Q: The target is Pxo1-15, from Paenibacillus: MWKTMKEKAAASPSKNSGDNIISQRSGGSATVREVFSVPKGGGHVKLCLKNHSDHPVKVSLTHIDSNKLYIESLVIAPHDTVTWNSNDQGFSDGLRSGDYILHWRGGDYKVDGETWGVAGSKPETSK

The starting binder is a nanobody: EVQLQESGGGLVQAGGSLRLSCAASGSSISGRLVGWYRQAPGKQREVVAVILPDGEPVYVDSVKGRFTISRDNAKNTVYLQMNSLKPEDTAVYYCNVRPSRGGLPAEWGKGTLVTVSS

The predicted pose of the binder on its target:
Amino acid sequence: MWKTMKEKAAASPSKNSGDNIISQRSGGSATVREVFSVPKGGGHVKLCLKNHSDHPVKVSLTHIDSNKLYIESLVIAPHDTVTWNSNDQGFSDGLRSGDYILHWRGGDYKVDGETWGVAGSKPETSK
Amino acid sequence: EVQLQESGGGLVQAGGSLRLSCAASGSSISGRLVGWYRQAPGKQREVVAVILPDGEPVYVDSVKGRFTISRDNAKNTVYLQMNSLKPEDTAVYYCNVRPSRGGLPAEWGKGTLVTVSS
């Protein structure tokens, strides 16, 4: 499942240049902030969030320019993967364009996370 | 209101380095979210690195360990040190400064072209 999603996201041919692939490995600290862009017209977002550590981690997602919190506190169990998509979360018109901070919080323990995702122009991108 | 002028772009071989500068005038960039963005041919502009209002630099994964964003508030200037350049770094690079409060548009520079040959 995880490798298949990464392969589809990486290999997905686009007739247009609207889709954005998100691929991050996050760690080295108990608190890690990552940045990615959602292009204009590409607000249908799907994220697969993998916790590679032996400890639970919390994740939030914030739109920088508006401070809108799209993920408030998503707990990922040790060695677990959570799929988040904008359509299932009530954002059927997509997320706002612009820059986002994905914030990993490991508490007393170092974060070891991985993100694969896509920001695309069509609702099926986020399914 | 702030005006931004990027400089430092050019042609460089893979493995090389460039340092981009973004001189701001009109108002102070101190305490404001600043960033560097790039637009490759046929693609939309994407974030490369930002300095958050608390001073923390944050990078996209493709440039971590190779690029360093910094600022000099006394010179009202933002920098992007680019090391170990790759052909995929070829793009027009733009700096950006966010307003101190929401509601105003972000301020953009004119861009500087970086071409990395193999």

Where do they meet?

A: The site covers target strand residues including R33 to S37, D99 and I101, plus helical I64 and D65 and loop residues P39 and K40. The binder's CDR2 lies against target R33 to V35, CDR1 meets I64, and CDR3 reaches D65 and D99, with the framework also making contact. Numbering is sequential along each chain, not by an antibody scheme. All structures and binding effects here are computed predictions, not laboratory measurements.

Q: What does L52F do in CDR2?

A: Predicted binding is much weaker than for the starting design, which remains the running best. Binder L52 rests against target R33 and I101, whereas the phenylalanine design has no reliable placement. The ring may be too bulky there.

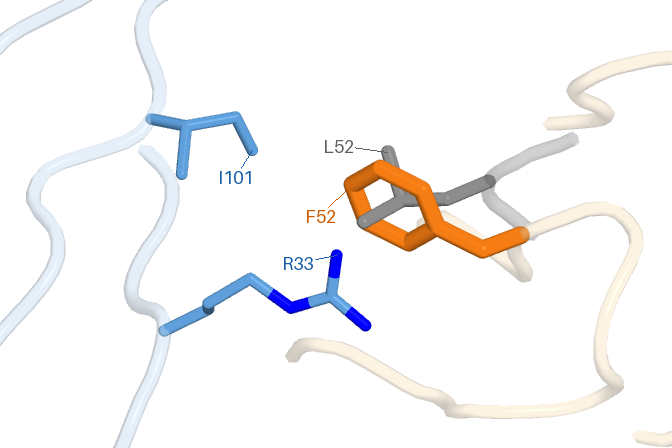
L52F is shown near target R33 and I101, with the old side chain gray, the new one orange and target residues blue. Here and below, any dashes link polar atoms that lie close in one sampled model; the description keeps to bonds found in a majority of the models.

Q: And V58L, also in CDR2?

A: This design is far more likely to bind, by the model, and becomes the running best. Valine contacts target R33, E34 and V35; leucine keeps only R33 and V35, and binder V60 loses its contact with target V35. The longer hydrophobic side chain may fit better, but the contacts alone do not explain the gain.

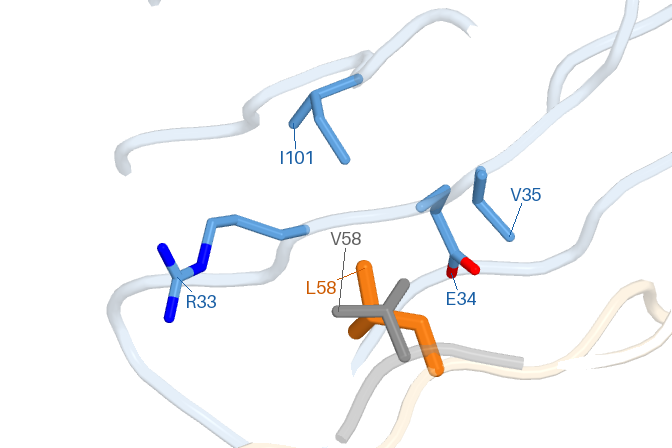
V58L is shown with target R33, E34, V35 and I101.

Q: With V58L carried forward, what about L33I in CDR1?

A: Predicted binding is much weaker. Both side chains only graze target I64 in this background, and binder Q44 loses its hydrogen bond to the backbone of target K40. Isoleucine branches closer to the backbone, which might shift how the binder sits.

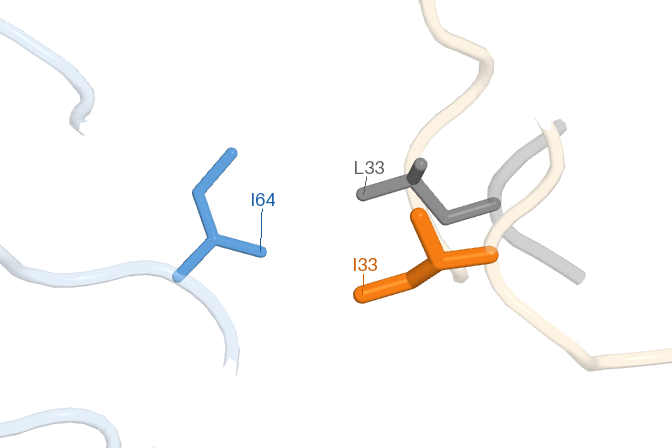
L33I is shown beside target I64.

Q: How does L52F fare alongside V58L?

A: By the model, it is far less likely to bind than the running best. Binder L52 here leans on target R33, and with phenylalanine the complex is again unresolved. The nearby replacement apparently makes no room for a ring.

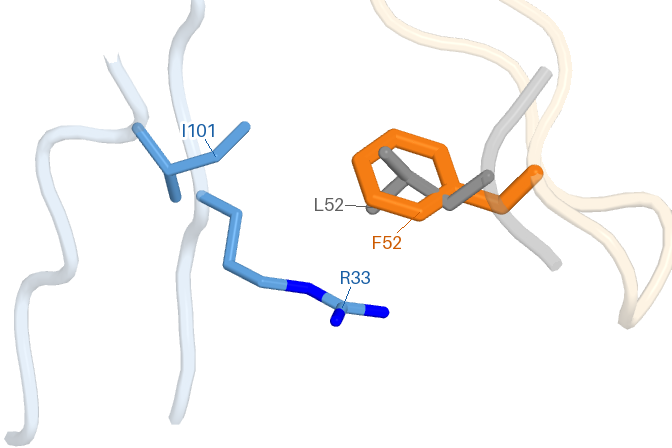
L52F is laid onto the earlier design's pose, near target R33 and I101.

Q: What happens with G103P in CDR3?

A: It makes predicted binding much weaker. Glycine has no consistent target contact, while proline brushes target D65. Binder Q44 and R101 also gain contacts with target G18 and N67, respectively. These additions do not explain the decline; perhaps the loop needs a backbone shape that glycine allows and proline forbids.

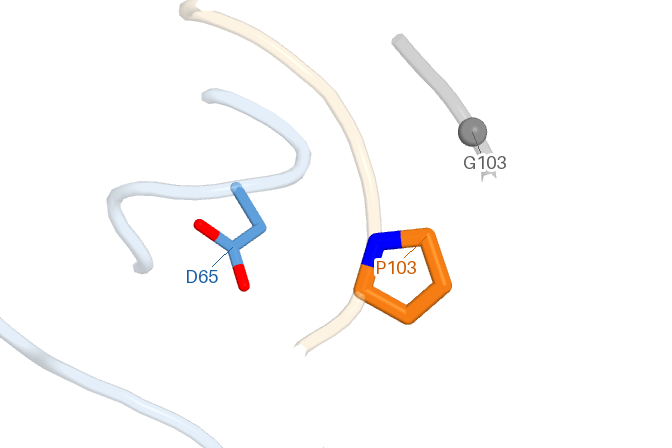
G103P is shown near target D65, with the old binder laid onto the new pose.

Q: What about L33F in CDR1?

A: The design is much less likely to bind, by the model. Phenylalanine presses against target I64, which leucine only skims. Closer contact is evidently not enough, and the ring may fit its surroundings poorly.

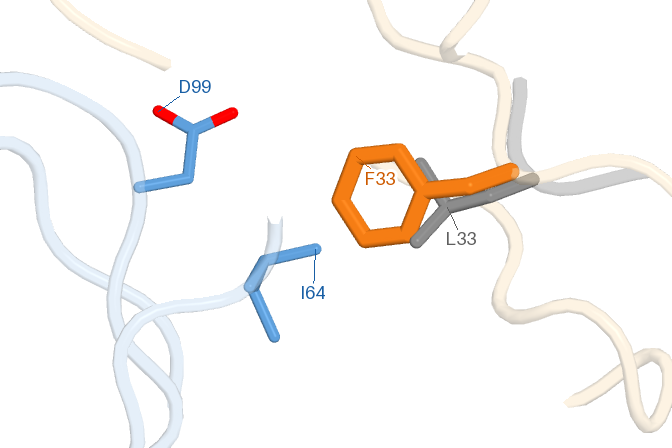
L33F is shown with target I64 and D99.

Q: And L52I in CDR2?

A: Predicted binding is weaker. Leucine's contact with target R33 gives way to a faint touch on target I101. Binder L58 also gains contact with I101, but binder D54 loses its salt bridge to R33. Even at equal size, different branching seems to disturb the arrangement around that arginine.

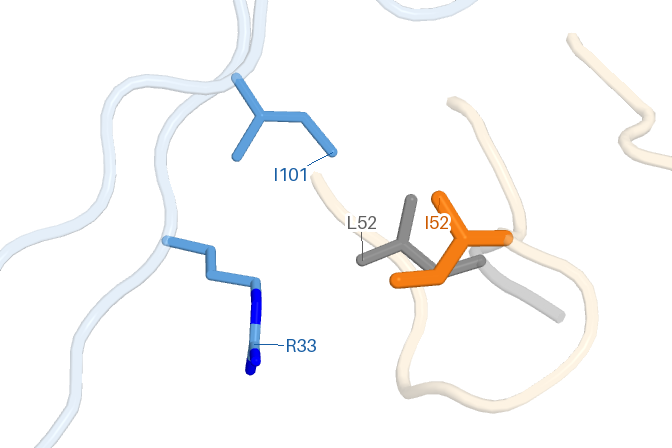
L52I is shown with target R33 and I101.

Q: What does Y59K do in CDR2?

A: Binding is predicted to be far weaker. Tyrosine only lightly touches target E34 and V35, yet the lysine design has no dependable bound arrangement. Such slight contacts explain little, though the ring may support the binder's own structure.

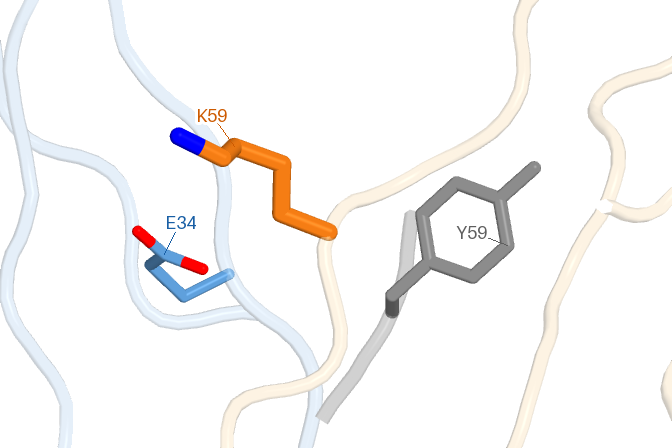
Y59K is laid onto the earlier design's pose, beside target E34.

Q: How about S100R in CDR3?

A: Predicted binding is stronger, making V58L+S100R the running best. Neither serine nor arginine holds a steady contact with the target, so the contacts offer no explanation. Extra positive charge might suit a loop that approaches acidic target D65 and D99, but that is conjecture.

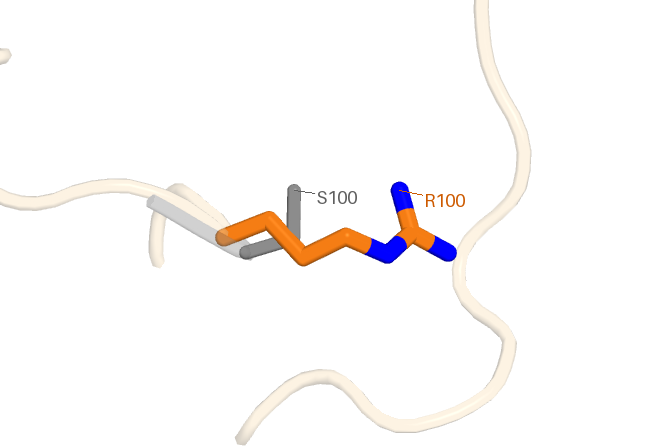
S100R is shown with no target residue close enough to draw.

Q: On V58L+S100R, what does L52R do in CDR2?

A: By the model, binding becomes far less likely. Leucine lies against target R33, while the arginine design cannot be placed with any certainty. Charge repulsion may contribute, although the phenylalanine and isoleucine results suggest that leucine's shape matters too.

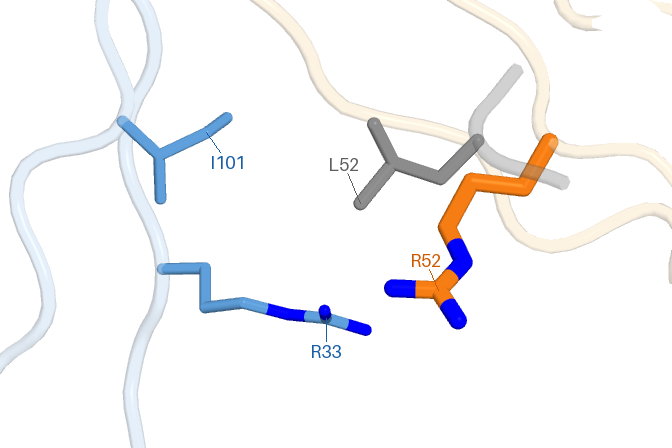
L52R is laid onto the earlier design's pose, near target R33 and I101.

Q: And R98K in CDR3?

A: This replacement gives weaker predicted binding. Arginine rests on target D65 and forms salt bridges with both D65 and D99. Lysine contacts target I64 and D65 and hydrogen-bonds to the I64 backbone, but makes neither bridge. Arginine's broad charged group probably spans the acids in a way lysine's small tip cannot.

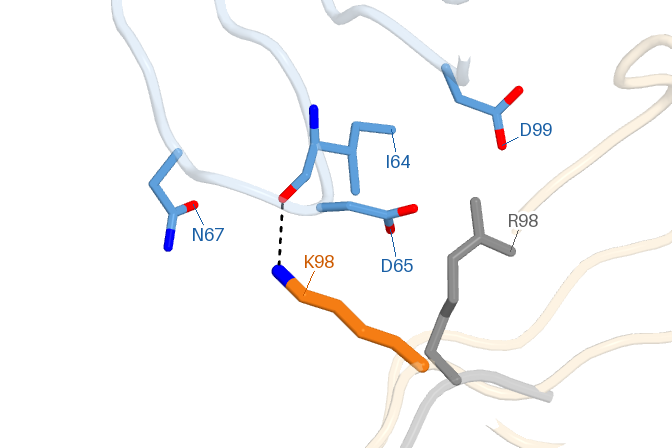
R98K is shown with target I64, D65, N67 and D99.

Q: What about L33E in CDR1?

A: Predicted binding is far weaker. In the running best, binder L33 now sits against target I64; with glutamate, no convincing complex emerges. A charge probably suits this hydrophobic contact poorly, and since isoleucine and phenylalanine also lose ground, shape seems to count as well.

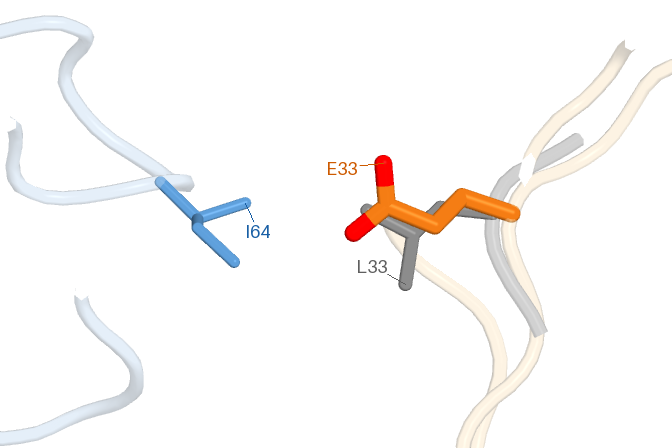
L33E is laid onto the earlier design's pose, beside target I64.

Q: How does E56L fare in CDR2?

A: It is less likely to bind, by the model. Glutamate forms a salt bridge with target R33, whereas leucine simply lies against it. Nonpolar contact apparently does not make up for the lost charge pairing.

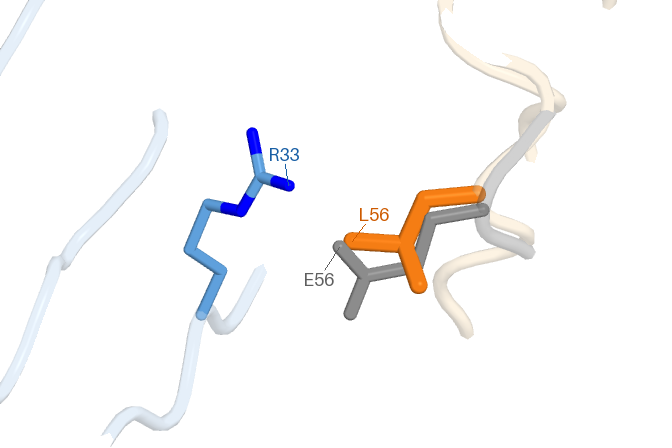
E56L is shown beside target R33.

Q: What happens with R98N in CDR3?

A: Predicted binding becomes much weaker. Arginine bridges target D65 and D99, while the asparagine design has no trustworthy placement. Asparagine lacks both reach and positive charge, which may be why it costs more than lysine.

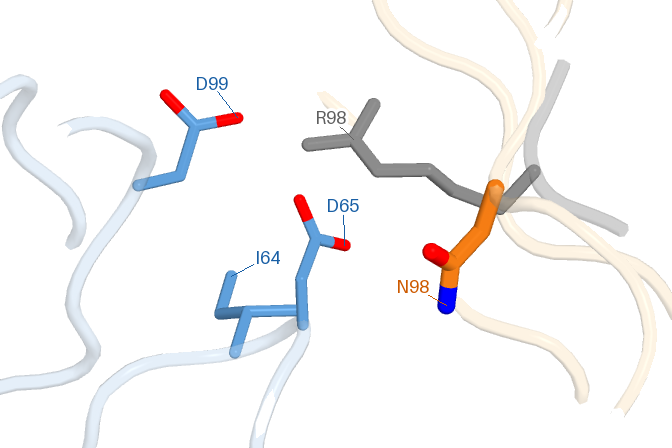
R98N is laid onto the earlier design's pose, with target I64, D65 and D99.

Q: And L58Y in CDR2?

A: The model makes this design far less likely to bind. Leucine nestles against target R33 and V35, but with tyrosine the binder's position is uncertain. Considering valine too, this spot seems to suit a medium aliphatic side chain over a shorter one or a large ring.

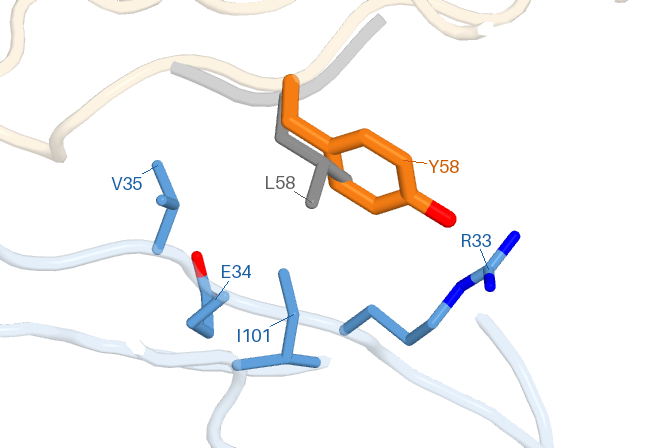
L58Y is laid onto the earlier design's pose, with target R33, E34, V35 and I101.

Q: Which design is best overall?

A: V58L+S100R, with much stronger predicted binding than the start and a confidently modelled interface. Its sequence is: EVQLQESGGGLVQAGGSLRLSCAASGSSISGRLVGWYRQAPGKQREVVAVILPDGEPLYVDSVKGRFTISRDNAKNTVYLQMNSLKPEDTAVYYCNVRPRRGGLPAEWGKGTLVTVSS

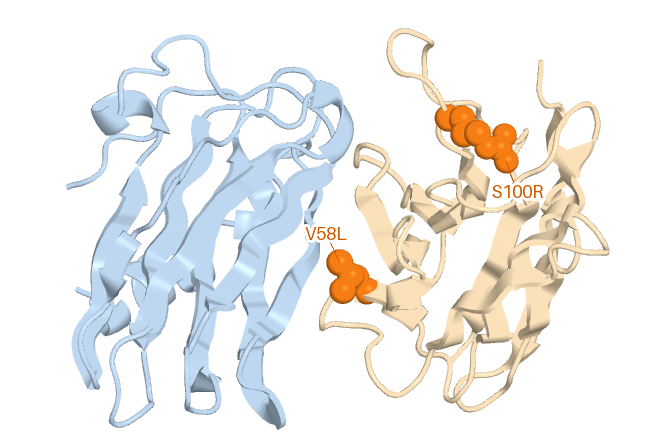
The whole final complex is shown with the target pale blue, the binder pale orange, and the V58L and S100R side chains as orange spheres.

Q: What does this target want from a binder?

A: The predictions favor surrounding target R33 with leucines at binder positions 52 and 58, the latter also meeting target V35, and acidic side chains at 54 and 56. They favor leucine at binder 33 against target I64, and arginine at 98 to bridge target D65 and D99. Arginine at binder 100 helps without steady contact.

The framework carries part of the modelled interface too, though no replacement tests it. Binder Y37 hydrogen-bonds to target D99, binder V47 lies along target V35 to S37, and binder K64 pairs with target E34. Binder Q44 and D61 hydrogen-bond to the target backbone at K40 and R25, respectively.

The predictions argue against aromatic rings at binder 33, 52 and 58, altered branching or the tested charges at 33 and 52, and giving up the salt bridges at 56 and 98. They also favor keeping binder Y59 over lysine and G103 over proline, however little those residues touch the target.